Fitting a nanobody to a bacterial DUF3168 protein

A site that mixes charged and greasy groups poses a chemical problem: a binder must cover the nonpolar surface without stranding charges away from water. The site on this bacterial DUF3168 domain-containing protein spreads such a mixture across helices and loops.

Target sequence: MKFEQAEAAVRAYFNTGWAARTPIAWPDVSFTPPNNATWVRFSMKNNDGYQASMGSPGSNRFRRVGMVYIDIFQPAGQGSIDARKKADIAHDIFLANTLPGITFSNINARDIGKDATGAYQWKVSAAFKYDRIA

Starting nanobody: EVQLVESGGGLVQPGGSLRLSCAASGRTFSINQMGWFRQAPGQEREFVALILISTGIIDYSDSAKGRFTISRDNAKNTVYLQMNSLKPEDTGVYFCAAIVSFPNLKMYWGQGTQVTVSS

Structure prediction before any mutation:
């Protein structure tokens, strides 16, 4: 699986599981955060890869690893209960771990708290890995 | 594969109530989330209510909170949407949805049932 295919697959995986519950801020897409509703930001970070097998030219596994982040924002004056609920949902999407060719692990949800504008934030993170055969 | 069959739609006056039902069949053991979406003419399908099967977490859209109640009967693989205090803006086609986690994360839709709120 190539980098572009893996990123598209993870975006689609989250999008399917999220079921349009909130607006999503995607990388490289114009987005205006709503003033009155919970919204989320999707981001991915690719880390260094490594060779995971050897001795079989054209059939060796090269492992790619990285992180996916779901930042969840509940606007000021609305509390934090919806953000916490959405964090549990995002956590469960990655815990299901059912994306062919990509494995999620180390799924965490962290209460970030209020920012300077009073918006409440939760952060869900998941490590991912996938292989390329070459 | 999962099949979903909705029922319970109809015509109702503002302030009225309706109860929608959705029965799931097929590979129902792999359903991760189940619930309801709606679509008004010329608009995108929007989230109404979902239940996470594994945890029992219930999630409502802002427009549904306080007026709609989702519930399920695990023995029959059926979810219900009790809609109270209906408004003309609730008019649309209501679709049952199931998000299946195995072997892949995939969304299945029912055929939809029409809900019309008018005086």
């Amino acid at each position: 699986m190539k980098f572009e295919q893996a990123e598209a697959a993870v975006r689609a995986y989250f999008n399917t599981g999220w079921a349009a519950r909130t607006p999503i801020a995607w990388p490289d897409v114009s987005f205006t955060p709503p003033n009155n509703a919970t919204w989320v930001r999707f981001s991915m970070k690719n880390n260094d890869g490594y060779q995971a097998s050897m001795g079989s030219p054209g059939s060796n596994r090269f492992r790619r690893v990285g992180m996916v982040y779901i930042d969840i924002f509940q606007p000021a004056g609305q509390g934090s209960i919806d953000a916490r609920k959405k964090a549990d949902i995002a956590h469960d999407i990655f815990l299901a771990n059912t994306l062919p060719g990509i494995t999620f692990s180390n799924i965490n949800a962290r209460d970030i708290g209020k920012d300077a504008t009073g918006a409440y934030q939760w952060k869900v993170s998941a490590a991912f890995k996938y292989d390329r055969i070459a | 594969e999962v099949q979903l069959v909705e029922s319970g739609g109809g015509l109702v006056q503002p302030g009225g109530s309706l109860r929608l039902s959705c029965a799931a069949s097929g590979r129902t053991f792999s359903i991760n989330q189940m619930g309801w979406f709606r679509q008004a003419p010329g608009q995108e399908r929007e989230f109404v209510a979902l239940i996470l099967i594994s945890t029992g977490i219930i999630d409502y859209s802002d427009s549904a909170k306080g007026r709609f109640t989702i519930s399920r009967d695990n023995a029959k693989n059926t979810v219900y949407l009790q809609m109270n205090s209906l408004k003309p803006e609730d008019t649309g086609v209501y679709f049952c949805a199931a998000i299946v986690s195995f072997p892949n994360l995939k969304m299945y839709w029912g055929q939809g049932t029409q809900v019309t709120v008018s005086s």

Numbering runs sequentially along each chain, without an antibody scheme. Every structure and binding effect here is computed, not measured.

Initially, the binder's CDR1 loop meets target Gly17 and Arg21, CDR2 meets Arg21 and the helix from Asp82 to Asp92, and CDR3 reaches Tyr13, Thr16, Ala19, Thr98 and Pro100. Each design is made from and compared with the baseline, the best design so far.

1. Problem: In which direction does Leu105→Glu push predicted binding? Solution: Steeply downward. Leu105 in CDR3 rests against target Tyr13 and Thr16, whereas the variant cannot be placed reliably. A carboxylate probably suits that ring and methyl group poorly.

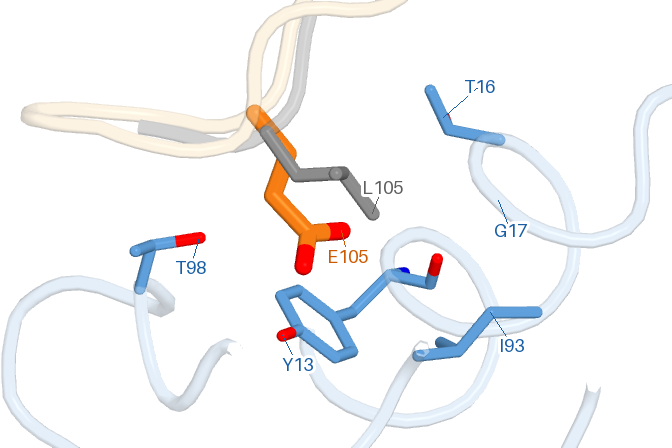
Leu105→Glu overlaid on the earlier pose, with the old side chain gray, the new one orange, and target Tyr13, Thr16 and neighbours blue. These views use one predicted model apiece and draw its polar contacts as dashes; only those that persist from model to model count as bonds in the text.

2. Problem: What would you expect Leu50→Asp to do to binding strength, if anything? Solution: Probably weaken it greatly. Leu50 in CDR2 lies against target Arg21, yet an opposite charge here yields no dependable pose. Stripping water from aspartate may cost more than any attraction repays.

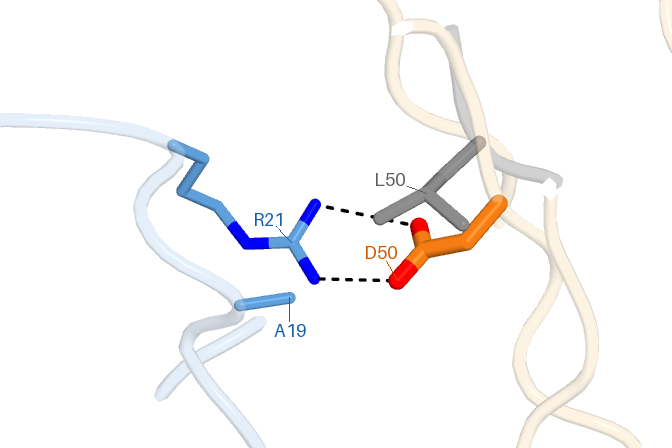
Leu50→Asp beside target Ala19 and Arg21.

3. Problem: Is the Leu105→Gly variant predicted to be at least as good as the baseline? Solution: No, it falls far short. Glycine has no side chain to cover target Tyr13 and Thr16, and the pose becomes uncertain. Together with the glutamate result, this suggests a need for nonpolar bulk.

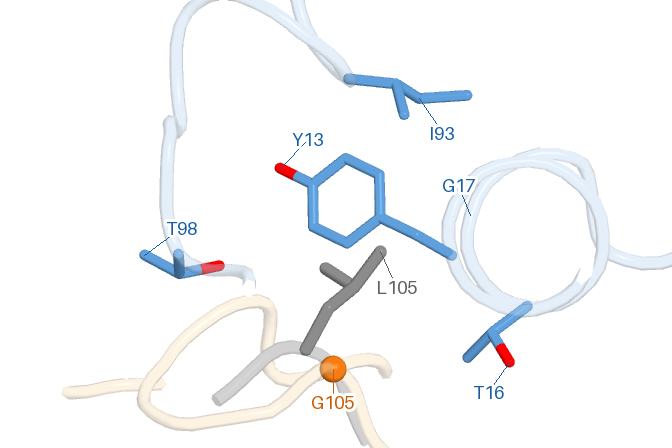
Leu105→Gly overlaid on the earlier pose, near target Tyr13 and Thr16.

4. Problem: Which way does Ile58→Glu move modelled binding? Solution: Upward, and the swap joins the baseline. This CDR2 position hydrogen-bonds to target Lys85 through its backbone both before and after, so contacts do not explain the gain. Glutamate may prefer the solvent, or feel the target's lysines from a distance.

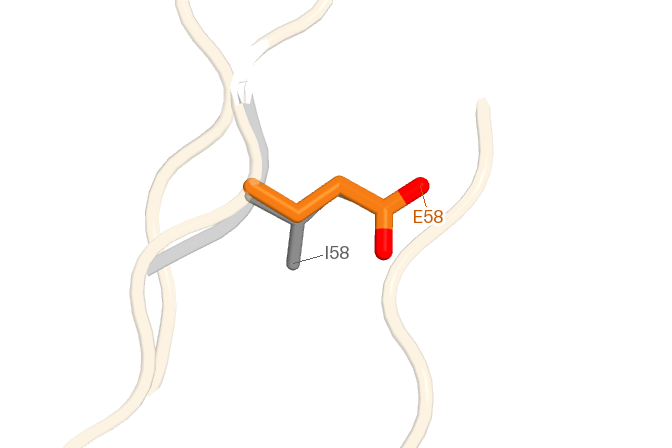
Ile58→Glu, with no target residue close enough to draw.

5. Problem: What effect on binding would you expect from Asp59→Leu? Solution: Probably a severe weakening. Asp59 in CDR2 forms salt bridges with target Arg21 and Lys86, despite the like charge of nearby Asp82. Leucine is similar in shape but neutral, and gives no reliable pose, which points to the salt bridges.

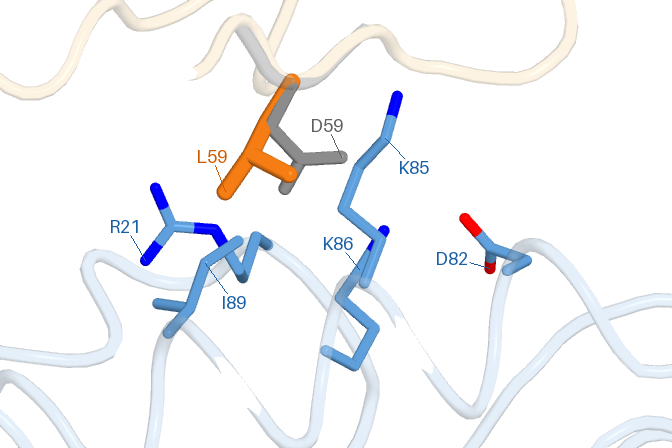
Asp59→Leu overlaid on the earlier pose, near target Arg21, Asp82 and Lys86.

6. Problem: With the baseline as the bar, is Ile57→Ala predicted to clear it? Solution: No, it misses widely. Ile57 in CDR2 leans on target Lys85 and Asp88. Alanine holds no consistent contact, and binder Asp59 also loses its packing against Lys85. A methyl group seems too short to reach this helix.

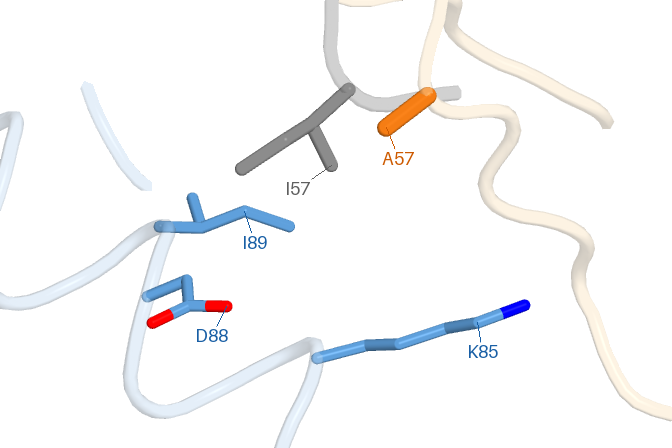
Ile57→Ala beside target Lys85, Asp88 and Ile89.

7. Problem: In which direction does Gln33→Glu/Asp59→Gln push computed binding? Solution: Sharply downward. Gln33 in CDR1 hydrogen-bonds to target Arg21 and the Gly17 backbone, while binder Asp59 supplies salt bridges. The variant has no trustworthy pose. One swap removes a hydrogen-bond donor and the other a charge, so either could be responsible.

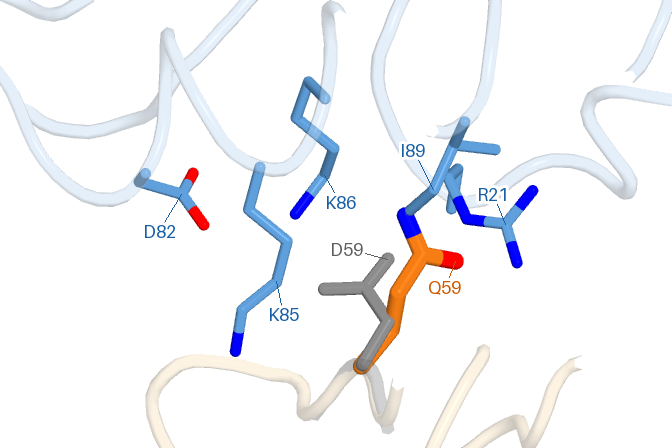
Asp59→Gln overlaid on the earlier pose, near target Arg21 and Lys86.

8. Problem: What, if anything, would you expect Ser101→Phe to do to binding? Solution: Probably nothing, so the baseline stands. This CDR3 position keeps its backbone hydrogen bond to target Thr98, and the ring adds packing against Asp92, Ile93 and Ala96. Losses elsewhere may cancel that, including binder Gln33's hydrogen bond to target Gly17.

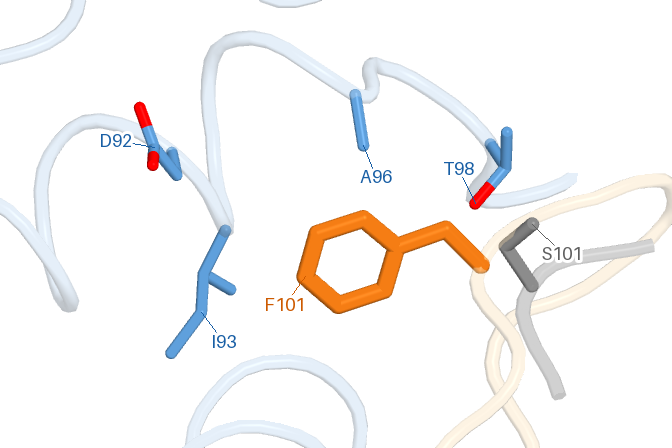
Ser101→Phe beside target Asp92, Ile93, Ala96 and Thr98.

9. Problem: Is Ile57→Leu/Ser101→Ala predicted to measure up to the baseline? Solution: Yes, it surpasses it, and both swaps are kept. Leu57 reaches target Ile89 as well as Lys85 and Asp88, while Ala101 retains the backbone bond to target Thr98. Binder Asn32, Leu50 and Ile99 gain contacts with target Asp92, Arg21 and Gly17, respectively. Better nonpolar fit is plausible, but neither swap earns the credit alone.

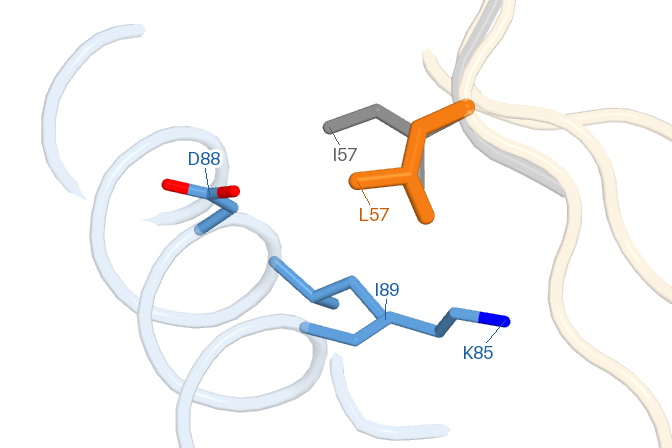
Ile57→Leu beside target Lys85, Asp88 and Ile89.

10. Problem: Where does Phe102→Tyr push predicted binding? Solution: Nowhere much, and the baseline stays. Either ring at this CDR3 position only grazes target Thr98, so the added hydroxyl apparently finds little to do.

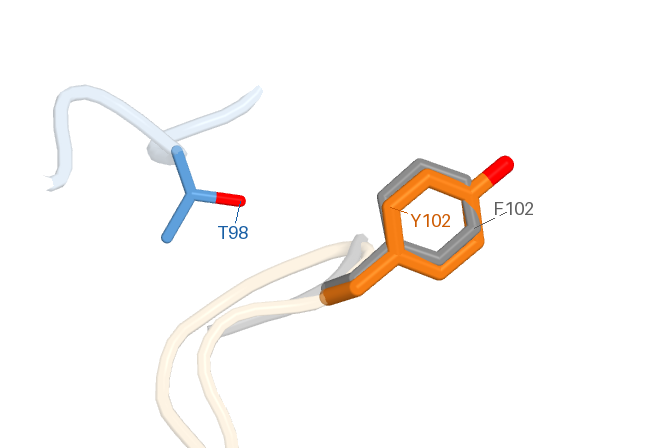
Phe102→Tyr beside target Thr98.

11. Problem: How would you expect Pro103→Ser/Asn104→Pro to affect binding? Solution: Probably hardly at all, and neither CDR3 swap is kept. Pro104 sits against target Leu99 and Pro100, as asparagine does. Binder positions 101 and 103 lose backbone bonds to target Thr98, while binder Asp59 regains packing against target Lys86. This stretch of loop seems tolerant.

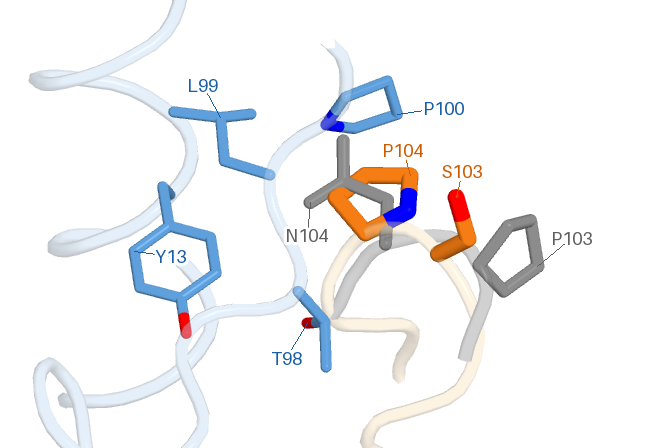
Pro103→Ser/Asn104→Pro beside target Thr98, Leu99 and Pro100.

12. Problem: Does Asp59→Phe/Asn104→Trp at least match the baseline in the predictions? Solution: No, it falls far below. Large rings replace the residues facing target Arg21 and Lys86, and Leu99 and Pro100, and no convincing pose emerges. Losing the charge at binder position 59 is a likely cause, though tryptophan may contribute.

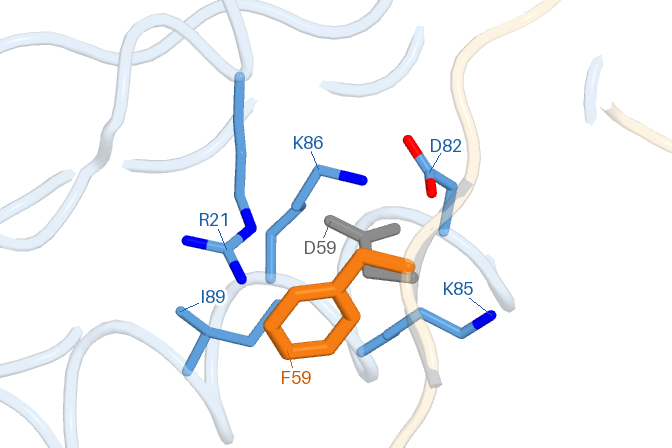
Asp59→Phe overlaid on the earlier pose, near target Arg21 and Lys86.

13. Problem: Which way does Ala101→Ser/Leu105→Pro send modelled binding? Solution: Downward. Ser101 hydrogen-bonds to target Thr98, and Pro105 keeps leucine's contacts with target Tyr13 and Thr16 while trading Thr98 for Ala12. However, the pose shifts, and binder Asn32 and Ser54 lose hydrogen bonds to target Asp92. The new bonds apparently do not compensate, and the two swaps' effects cannot be separated.

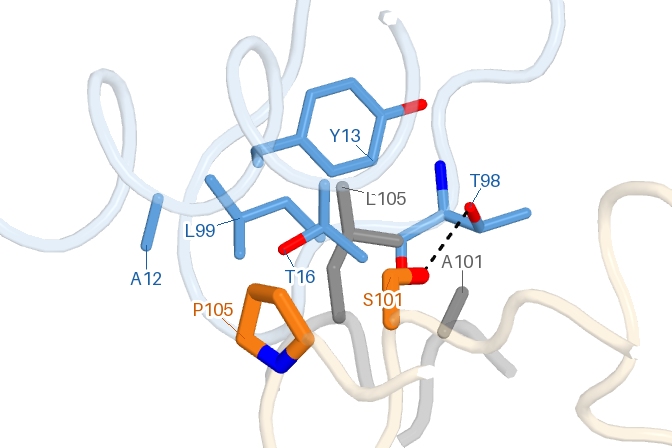
Ala101→Ser/Leu105→Pro near target Tyr13, Thr16 and Thr98, with the old binder overlaid on the new pose.

14. Problem: What would you expect Asn32→Arg to do to binding strength? Solution: Probably strengthen it, and this becomes the baseline. In CDR1, a hydrogen bond to target Asp92 turns into a salt bridge, and the longer side chain also meets target Ala96. These gains seem to outweigh binder Ala101's lost backbone bond to target Thr98.

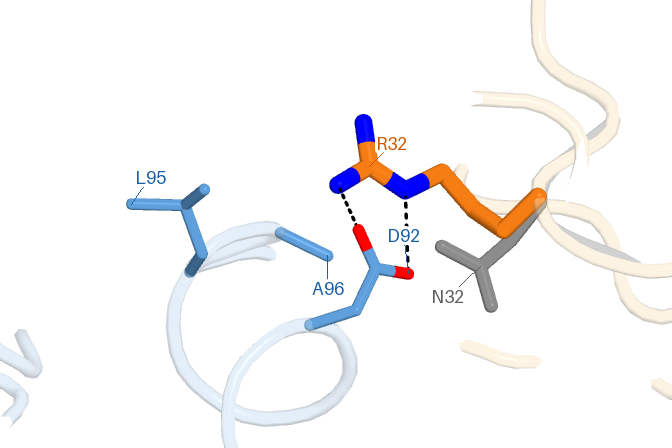
Asn32→Arg beside target Asp92, Leu95 and Ala96.

15. Problem: Is Gln33→Gly predicted to clear the bar set by the baseline? Solution: No, it falls far short. Glycine lacks the amide that links target Gly17 and Arg21, and the binder's placement becomes doubtful. Lost hydrogen bonds are the likely reason, perhaps with added loop flexibility.

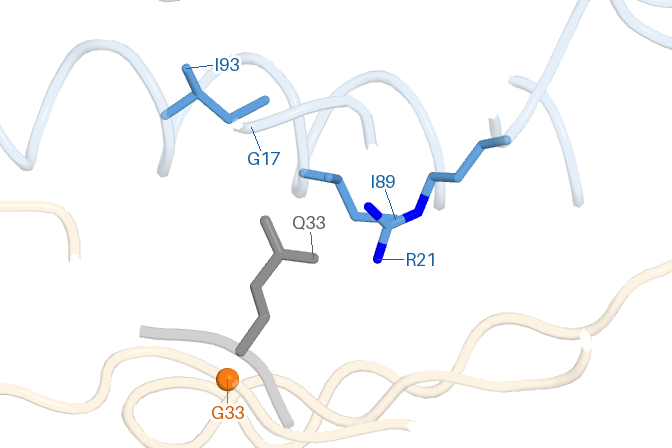
Gln33→Gly overlaid on the earlier pose, near target Gly17 and Arg21.

16. Problem: In which direction does Glu58→Asp push computed binding? Solution: Neither; it stays about level, and Glu58 remains. The backbone bond to target Lys85 persists, and binder Leu52 adds contact with target Ile89. Both acids serve, suggesting that charge or polarity matters more here than length.

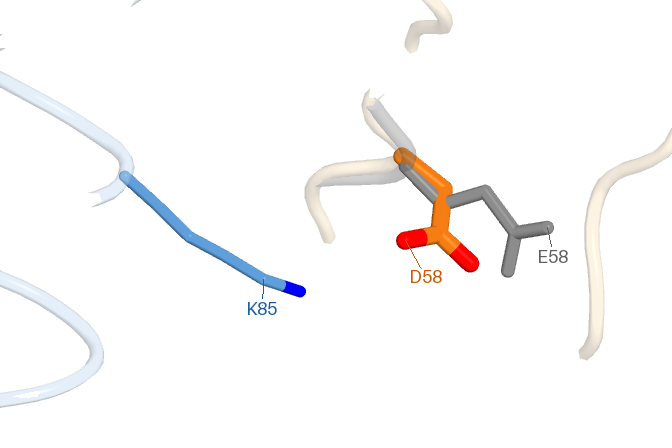
Glu58→Asp beside target Lys85.

17. Problem: What change in binding, if any, would you expect from Asp59→Pro? Solution: Probably a large loss. Proline cannot form aspartate's salt bridges with target Arg21 and Lys86, and no settled pose is found. Backbone strain may add to the harm, but every variant lacking this acid fares badly.

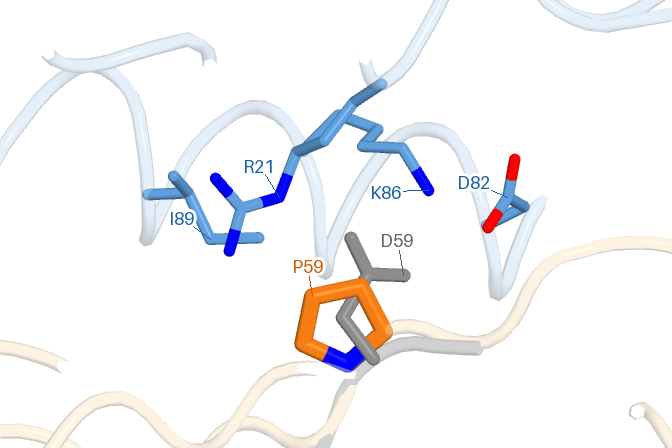
Asp59→Pro overlaid on the earlier pose, near target Arg21 and Lys86.

18. Problem: Is Ile99→Thr predicted to hold its own against the baseline? Solution: No, it trails far behind. Ile99 in CDR3 covers target Gly17, whereas threonine merely brushes Thr16 and Ala19. Binder Pro103 and Leu105 also lose contact with target Thr98, so isoleucine's nonpolar bulk may brace the loop.

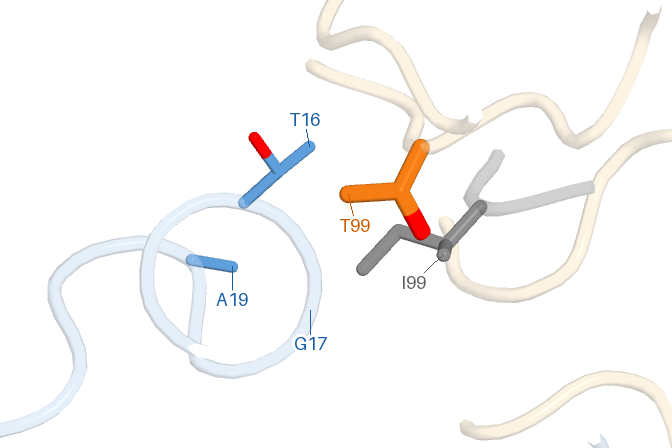
Ile99→Thr beside target Thr16, Gly17 and Ala19.

The best design overall carries Asn32→Arg/Ile57→Leu/Ile58→Glu/Ser101→Ala. It is predicted to be far better than the start, with a confidently modelled interface.

Final sequence: EVQLVESGGGLVQPGGSLRLSCAASGRTFSIRQMGWFRQAPGQEREFVALILISTGLEDYSDSAKGRFTISRDNAKNTVYLQMNSLKPEDTGVYFCAAIVAFPNLKMYWGQGTQVTVSS

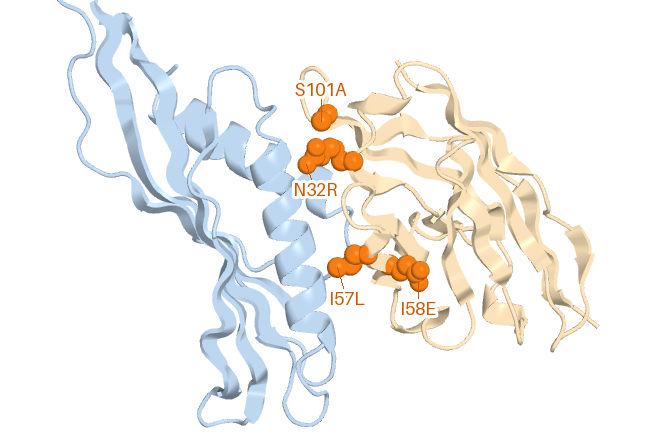
The final complex, with the target pale blue, the binder pale orange and side chains changed from the start as orange spheres.

The predictions favor a binder with well-placed polar anchors: aspartate at 59 for target Arg21 and Lys86, glutamine at 33 for target Gly17 and Arg21, and arginine at 32 for target Asp92. They also favor sizeable aliphatic side chains, with Leu57 against the target helix at Lys85 to Ile89, Ile99 over target Gly17, and Leu105 on target Tyr13 and Thr16. Either acid suits binder position 58, and positions 101 to 104 tolerate some variety.

The changes to avoid are removing the charge at binder position 59 or the amide at 33, shrinking the side chains at 57, 99 or 105, and putting an acid in place of Leu50 or Leu105.